# Designing a minibinder against a YhcH/YjgK/YiaL family protein

The surface our binder covers belongs to a YhcH/YjgK/YiaL family protein from Spirochaetales. It takes in the edge of the target's N-terminal strand and the neighbouring loops and helical turns, which carry both nonpolar and charged side chains. Every statement about binding here comes from computed assessments of predicted structures, with nothing measured.

Target sequence: MIHDKLANLMYYAPILEHIDQINEVLATPYEVGTYQIGRLSFEVAEYVPSSFSGVFKAHDWATTLVIMLEGSELFALTYAERSKGAPKDDGGWITVEDSPIQTVVTAKEGMFTAFMPHEPYALGIAKENSLSRVKRIIILLEPSYNALQM

Starting binder, 72 residues: SDREAARRLEALPPSARRTILDNAWRIKRRLGDKLADQAGTPVSLVADGESHRYSLAELVHLADRYGDELRQ

Structure prediction before any mutation:
Amino acid sequence: MIHDKLANLMYYAPILEHIDQINEVLATPYEVGTYQIGRLSFEVAEYVPSSFSGVFKAHDWATTLVIMLEGSELFALTYAERSKGAPKDDGGWITVEDSPIQTVVTAKEGMFTAFMPHEPYALGIAKENSLSRVKRIIILLEPSYNALQM
Amino acid sequence: SDREAARRLEALPPSARRTILDNAWRIKRRLGDKLADQAGTPVSLVADGESHRYSLAELVHLADRYGDELRQ
């Protein structure tokens, strides 16, 4: 997965599709909800992080961009090979259960994280002794023409 | 440098090595012909909870050099 300062997001334009549209989304204060603007699908959420549910998600073809707008939480990943043969829905979402945590990342306000296709992740995990609310945006990045040709 | 990137990758645990290679391969697929203009662009990857910084050129090199590992 990619994990960097939000200030560096534009450097990733060669490998993150629709980066100019992403900047427009980030400049607009959206309410909590689910949105689709052209090919750009995104969700704005606000919540108190909870304990790890034991469920990981991966996308079959899209990159998942997560930006912490307010507060911080933990992300967990499991092994990419666990996405092979896992149940997949019509939207390309793969569900991985009963898998060990491979890594944990602290997602702080002002950071972005990009999960590549077939990287199973879990979001919204509470930091030790934290009860603080978070606000985050999740953006699905459809692969470019060049990526689809491979 | 490409040699340094290869040496760093080969020193990683198998799970971190696979994570870096999977990411490198997907990044290579997205670049198309853009690499010539963007070769020095830094990319910060996380594998096994540790941060790893590569240039785009280094990631393409790793994907090319270790491509056989990705086919297994």

The binder's first strand pairs with the target's, through backbone hydrogen bonds from binder Ser44 and Val46 to target His3 and Met1. Its second helix lies across target Ile15, Met116 and Pro117. Each round makes one or two changes to the running best, which at first is this starting design.

## Round 1: Ile27Phe

The Ile27Phe variant, modelled in complex with the target, is seemingly no different as a binder. Ile27, on the binder's second helix, rests against target Ile15 and Met116. Phenylalanine keeps both partners and reaches target Ile2, but binder Val43 loses its own contact there, so gain and loss may cancel. Isoleucine stays.

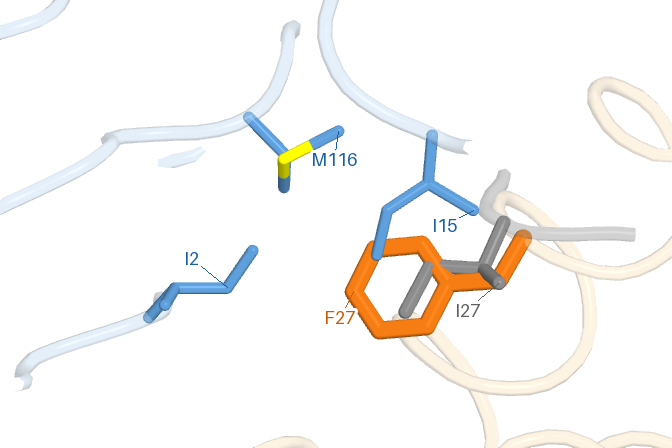
Ile27Phe, with the old side chain gray, the new one orange, and target Ile2, Ile15 and Met116 blue. Throughout, dashed lines are the polar contacts of just the one model drawn; only those that persist from model to model count as bonds in the text.

## Round 2: Leu45Pro + Asp48Gln

After Leu45Pro + Asp48Gln, the binder is predicted to hold the target far more loosely than the running best does. Binder Leu45 normally sits against target Ile2, while Asp48, in the following loop, hydrogen-bonds to target Gln102. The variant cannot be placed reliably. Proline lacks an amide hydrogen and plausibly distorts the pairing strand, though the two changes are not separated.

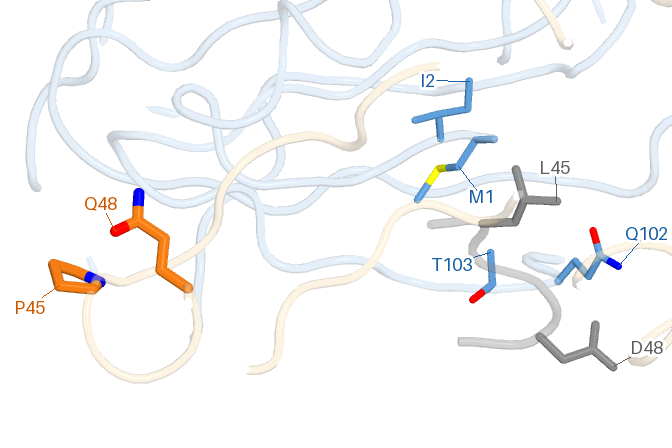
Leu45Pro + Asp48Gln, laid onto the earlier design's pose, beside target Met1, Ile2, Gln102 and Thr103.

## Round 3: Ser15Pro + Leu31Tyr

With Ser15Pro + Leu31Tyr, predicted binding falls sharply. On the binder's second helix, Ser15 meets target Tyr79 and Leu31 meets target Ile15. No trustworthy arrangement emerges for the variant. Proline might disturb the helix, or tyrosine might be too bulky for leucine's place.

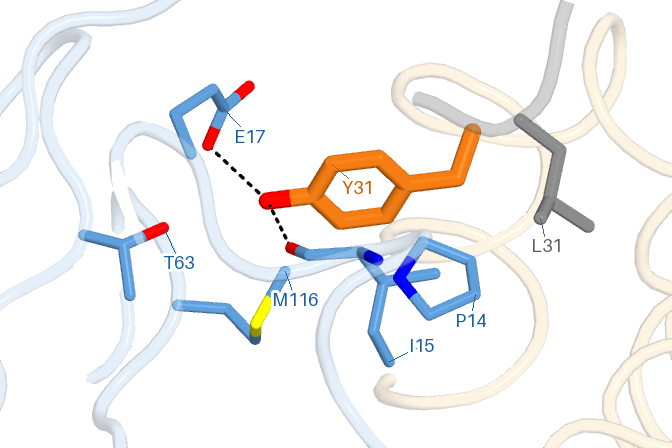
Leu31Tyr among target Pro14, Ile15, Glu17, Thr63 and Met116.

## Round 4: Pro42Phe + Asp48His

Modelled with the target, Pro42Phe + Asp48His appears to be a weaker binder. On the binder's strand, Phe42 only grazes the target, as proline does. His48 gives up aspartate's hydrogen bond to target Gln102, and binder Gly49 loses its bond to target Thr103. Binder Thr19 now bonds to that glutamine, which may be too little to offset a loosened loop.

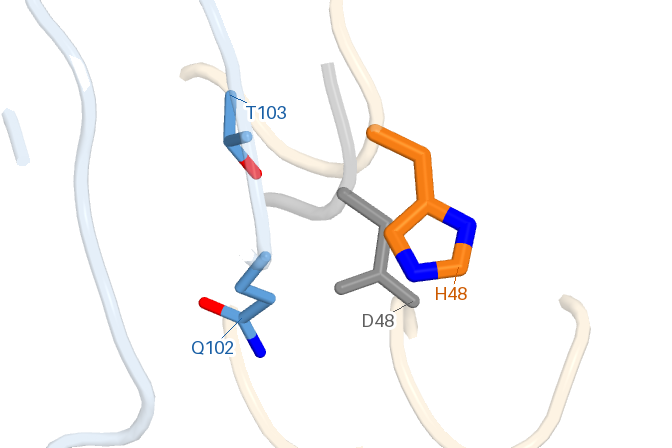
Asp48His beside target Gln102 and Thr103.

## Round 5: Thr19Asp + Leu45Met

After Thr19Asp + Leu45Met, the computed grip is looser than that of the running best. Binder Met45 preserves the contact with target Ile2. Thr19, on the second helix, lightly brushes target Met1, Gln102 and Glu119, whereas aspartate brushes only the glutamine. A negative charge near the glutamate could be unfavorable, but the contacts do not settle the cause.

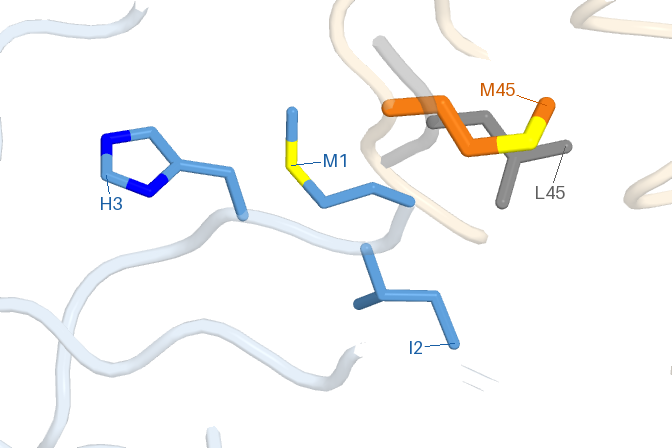
Leu45Met alongside target Met1, Ile2 and His3.

## Round 6: Arg30Ala + Leu45Ile

For Arg30Ala + Leu45Ile, predicted binding goes down. From the binder's second helix, Arg30 lies against target Ile15, forms a salt bridge with Glu17 and hydrogen-bonds to Thr63. Alanine can do none of this. On the strand, Ile45 also loses leucine's packing against target Ile2, so either loss could be responsible.

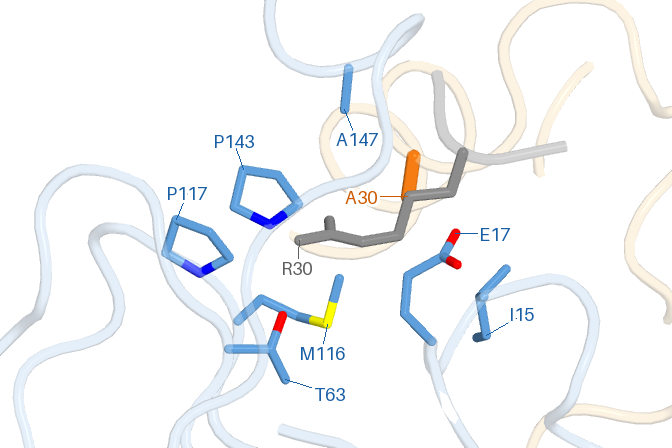
Arg30Ala with nearby target residues, including Ile15, Glu17, Thr63 and Ala147.

## Round 7: Ser15Thr

The modelled Ser15Thr variant seems to bind about as well as the running best. Both small hydroxyl side chains rest against target Tyr79, and threonine's extra methyl group finds no new partner. Serine stays.

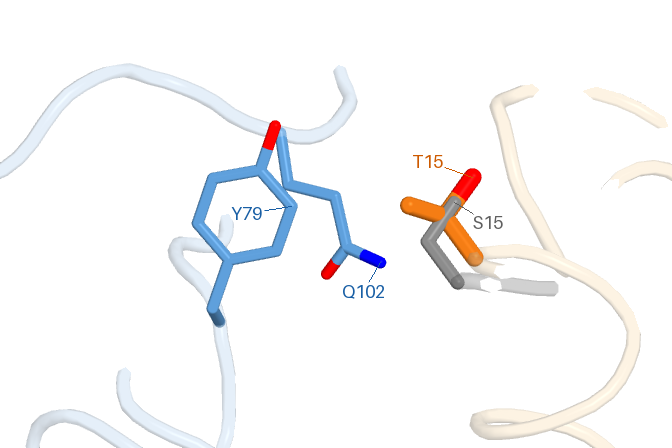
Ser15Thr near target Tyr79 and Gln102.

## Round 8: Thr19Trp

After Thr19Trp, the binder is expected to hold on far more loosely. Threonine only skims target Met1, Gln102 and Glu119, yet tryptophan leaves no dependable model of the complex. Light contact need not mean spare room, and the large indole ring probably does not fit.

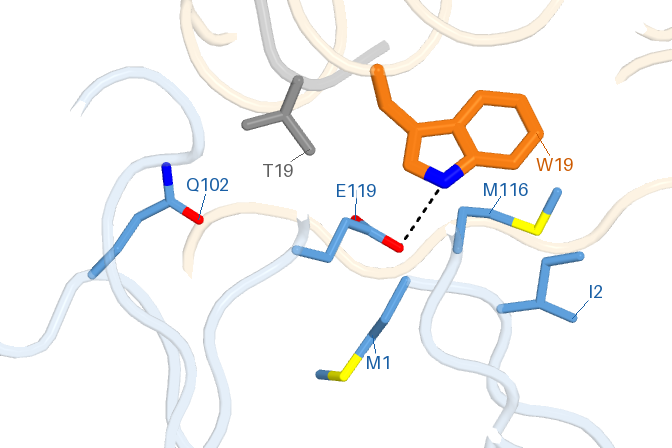
Thr19Trp amid target Met1, Ile2, Gln102, Met116 and Glu119.

## Round 9: Thr19Tyr

With Thr19Tyr, computed binding drops steeply. Tyrosine retains a hydroxyl group, but the binder's placement is again uncertain. Two aromatic replacements, each tested alone, now suggest that space at binder position 19 is limited.

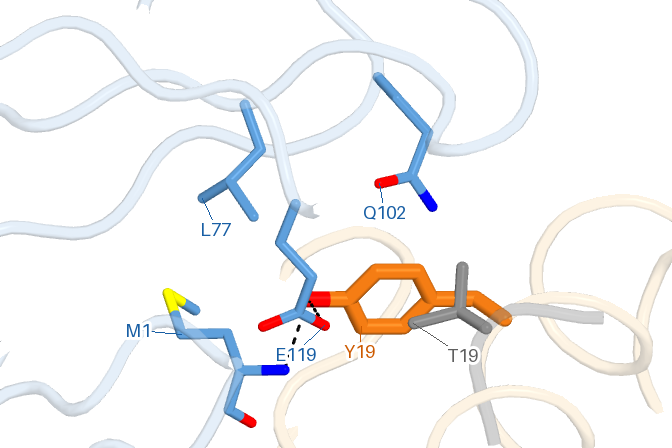
Thr19Tyr amid target Met1, Leu77, Gln102 and Glu119.

## Round 10: Arg29Leu + Leu45Val

In the modelled complex, Arg29Leu + Leu45Val is seemingly a much weaker binder. Beforehand, binder Arg29 on the helix meets target Met150, and Leu45 meets target Ile2. The new contacts cannot be read with confidence. Valine may be too short: all four variants replacing Leu45 fare worse, although each carries a second change.

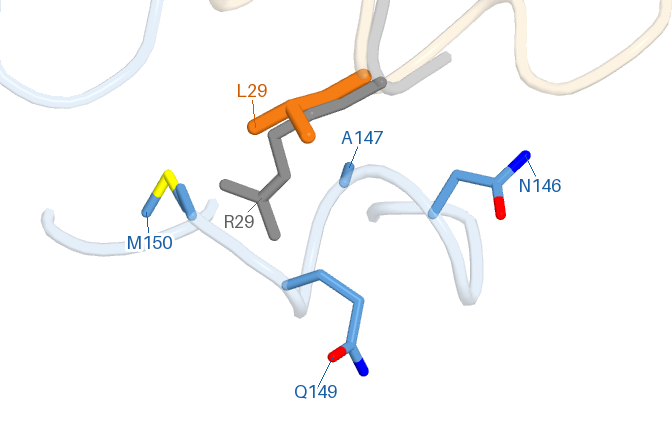
Arg29Leu near target Asn146, Ala147, Gln149 and Met150.

## Round 11: Lys34Val

After Lys34Val, the predicted hold is about as tight as before. Lys34, in a binder loop, just reaches target Pro14, and valine makes no lasting contact. Despite some shifts elsewhere, this side chain appears to contribute little here. The starting design remains the running best.

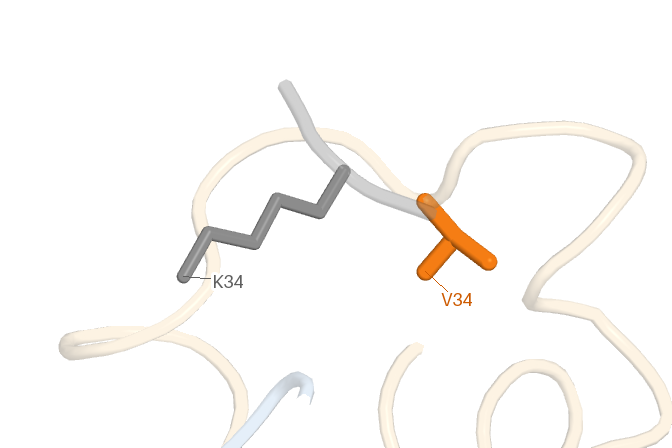
Lys34Val, with the old binder laid onto the new pose and no target residue close enough to draw.

## Round 12: Val46Met + Gly49Lys

For Val46Met + Gly49Lys, predicted binding stays put. Binder Met46 keeps the backbone bond to target Met1 and the packing against Met1 and His3, while binder Lys49 keeps the backbone bond to target Thr103. Main-chain bonds can survive a side-chain swap, which may explain the tolerance. Neither change is kept.

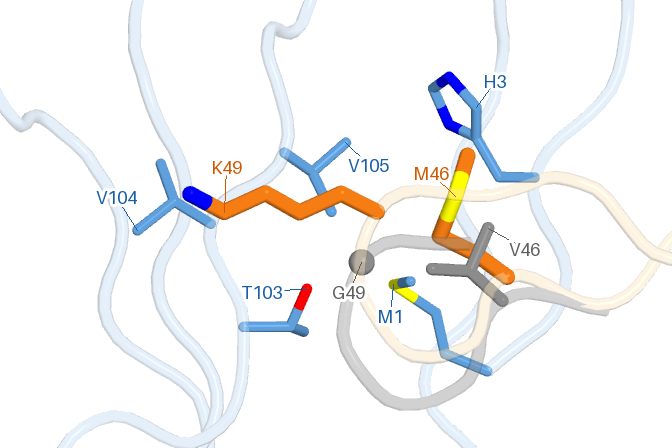
Val46Met + Gly49Lys beside target Met1, His3, Thr103, Val104 and Val105.

## Round 13: Arg26Leu + Ser44His

The Arg26Leu + Ser44His variant, modelled with the target, is seemingly a stronger binder and becomes the running best. On the helix, Leu26 keeps arginine's contact with target Met116 but loses those with Pro117. On the strand, His44 repeats serine's contacts with target His3, Asp4 and Tyr12.

Elsewhere, binder Asp22 gains a salt bridge to target Lys84, and binder Arg30 and Asp48 gain hydrogen bonds to target Ile15 and Thr103, respectively. A nonpolar residue may suit the methionine better than a charged one, but neither change can be credited alone.

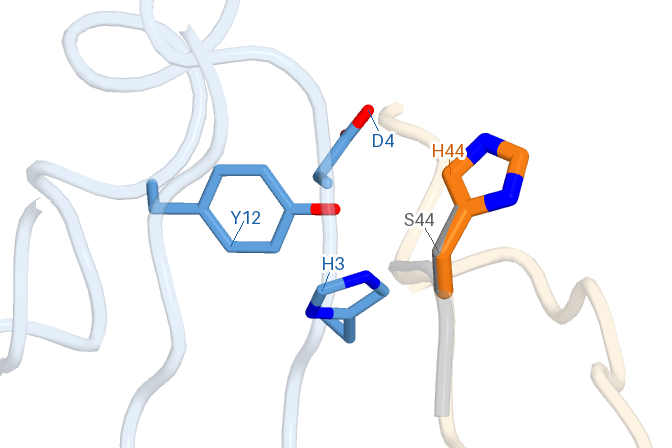
Ser44His beside target His3, Asp4 and Tyr12.

## Round 14: Leu26Phe + Arg29Gln

After Leu26Phe + Arg29Gln, the binder is predicted to hold on more tightly than the running best, and both changes are carried forward. Binder Phe26 covers target Pro117 as well as Met116, while Gln29 maintains the contact with target Met150. Binder Arg30 trades two hydrogen bonds for packing against target Pro143, and binder Asn23 settles against target Met116. Aromatic rings often pack well on methionine and proline, a plausible explanation, though the glutamine may also contribute.

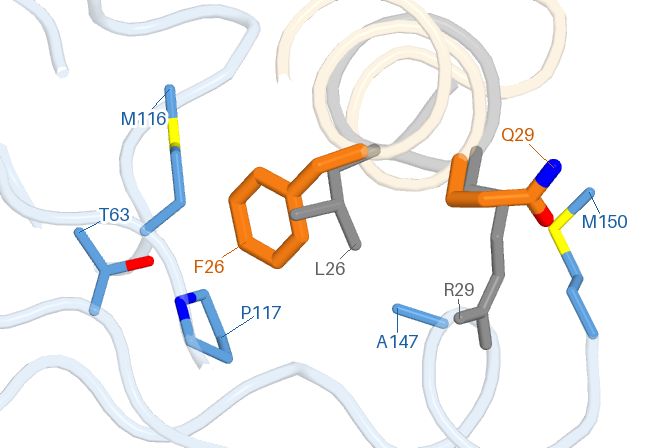
Leu26Phe + Arg29Gln with target Thr63, Met116, Pro117, Ala147 and Met150.

## Round 15: Asp22Arg + Lys34Arg

With Asp22Arg + Lys34Arg, computed binding is essentially unchanged. In the running best, helix residue Asp22 only grazes target Ala80. Arginine packs there and forms a salt bridge with target Glu81, as does binder Arg18. Binder Arg34 keeps the hydrogen bond lysine now makes to the backbone of target Pro14. The new bridges may be offset by lost packing at target Met116 and Met150, and the pair is set aside.

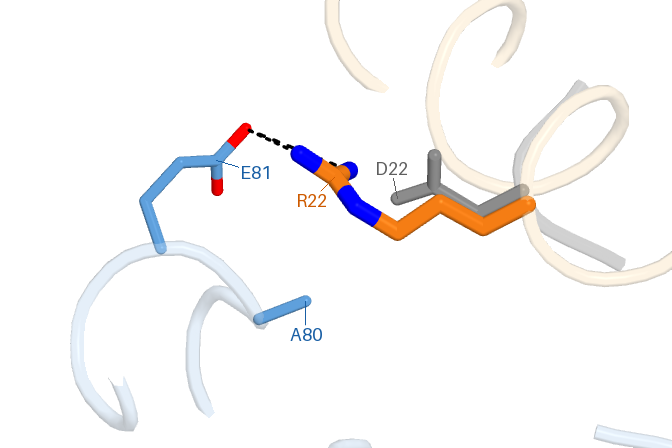
Asp22Arg next to target Ala80 and Glu81.

## Round 16: Ser15Met + Leu31Gly

Modelled in the complex, Ser15Met + Leu31Gly looks like a weaker binder. Binder Met15 makes fuller contact with target Tyr79, but Gly31 abandons target Ile15, and hydrogen bonds to target Pro14 and Gln102 disappear. Glycine removes nonpolar surface and tends to destabilize helices, making it the likelier, though unproven, cause.

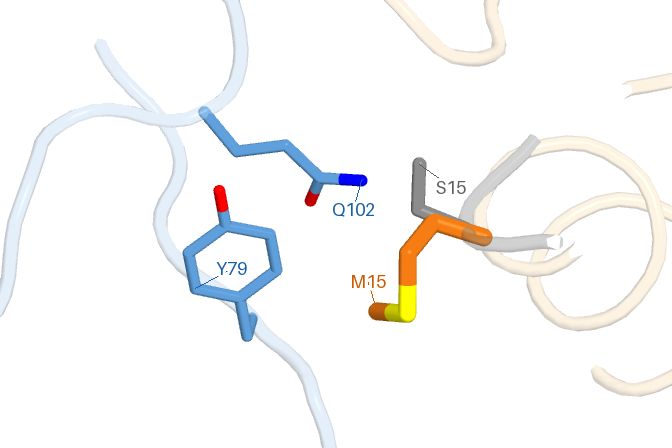
Ser15Met near target Tyr79 and Gln102.

## Round 17: Asp22Val + Ile27Tyr

After Asp22Val + Ile27Tyr, the expected hold is far looser than that of the running best. The model offers no reliable fit from which to read contacts. Since phenylalanine is tolerated at binder position 27 in the starting design, ring size alone is an incomplete explanation. Tyrosine's hydroxyl may sit poorly against target Ile15 and Met116, the ring may crowd binder Phe26, or Val22 may weaken the helix.

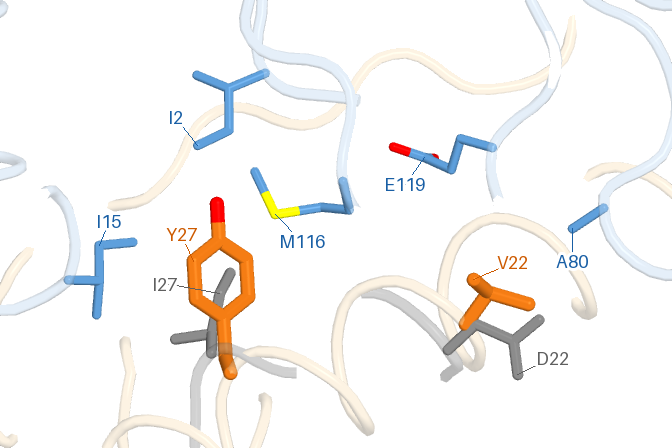
Asp22Val + Ile27Tyr with target Ile2, Ile15, Ala80, Met116 and Glu119.

## Round 18: Gln38Asn

For Gln38Asn, predicted binding goes up, and the change joins the running best. This binder loop residue rests against target Pro14 both before and after, while binder Val46 picks up packing against target His3. The shorter amide may let the loop settle better, but the contacts do not clearly explain the gain.

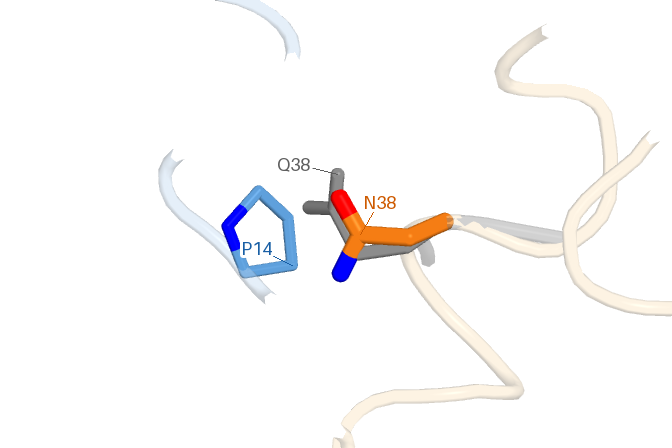
Gln38Asn beside target Pro14.

## Round 19: Trp25Phe

The Trp25Phe variant, modelled with the target, seems neither stronger nor weaker. Although this position lies on the binder's second helix, neither ring touches the target consistently, which fits the indifference. Tryptophan stays.

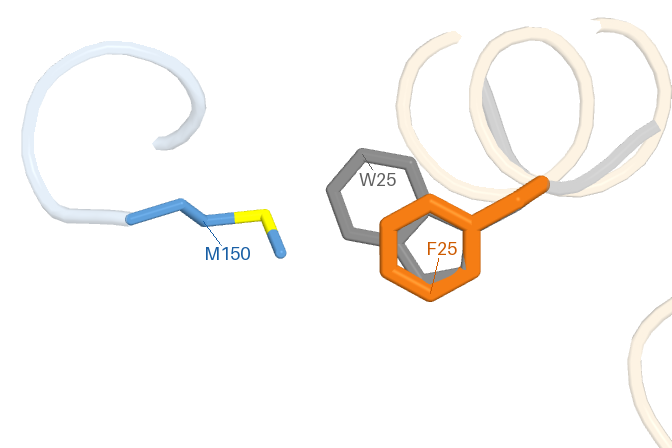
Trp25Phe with target Met150.

## What this target wants from a binder

The best design overall is that of round 18, carrying Arg26Phe + Arg29Gln + Gln38Asn + Ser44His. Its predicted binding is far better than that of the start, and its interface is modelled with confidence.

Final sequence: SDREAARRLEALPPSARRTILDNAWFIKQRLGDKLADNAGTPVHLVADGESHRYSLAELVHLADRYGDELRQ

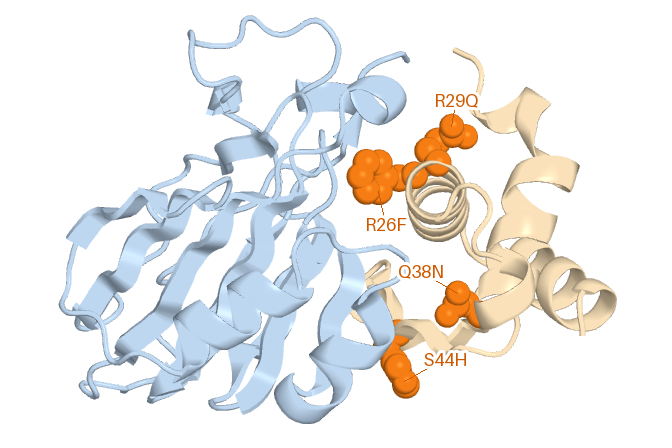
The whole final complex, with the target pale blue, the binder pale orange and the side chains that differ from the start as orange spheres.

The predictions favor a binder strand that pairs with target Met1 and His3 through the backbone at positions 46 and 44. The best design has histidine at 44, valine or methionine appears acceptable at 46, and binder Val43 and Leu45 cover target Ile2. In the flanking binder loops, they favor Asn38 against target Pro14, with Asp48 and the backbone at 49 bonding to target Gln102 and Thr103.

On the binder's second helix, they favor nonpolar Phe26, Ile27 and Leu31 over target Ile15, Met116 and Pro117. Polar binder residues border this patch: Asn23 bonds to target Met1 and Glu119, Gln29 meets target Met150, and Arg30 pairs with target Glu17.

The clearest thing to avoid is a large aromatic residue at binder position 19. Paired changes also argue, less directly, against replacing Leu45, trimming Arg30 or Leu31, placing tyrosine at 27 or 31, or introducing proline at 15. Extra salt bridges to target Glu81 bring no predicted gain in the one variant that forms them.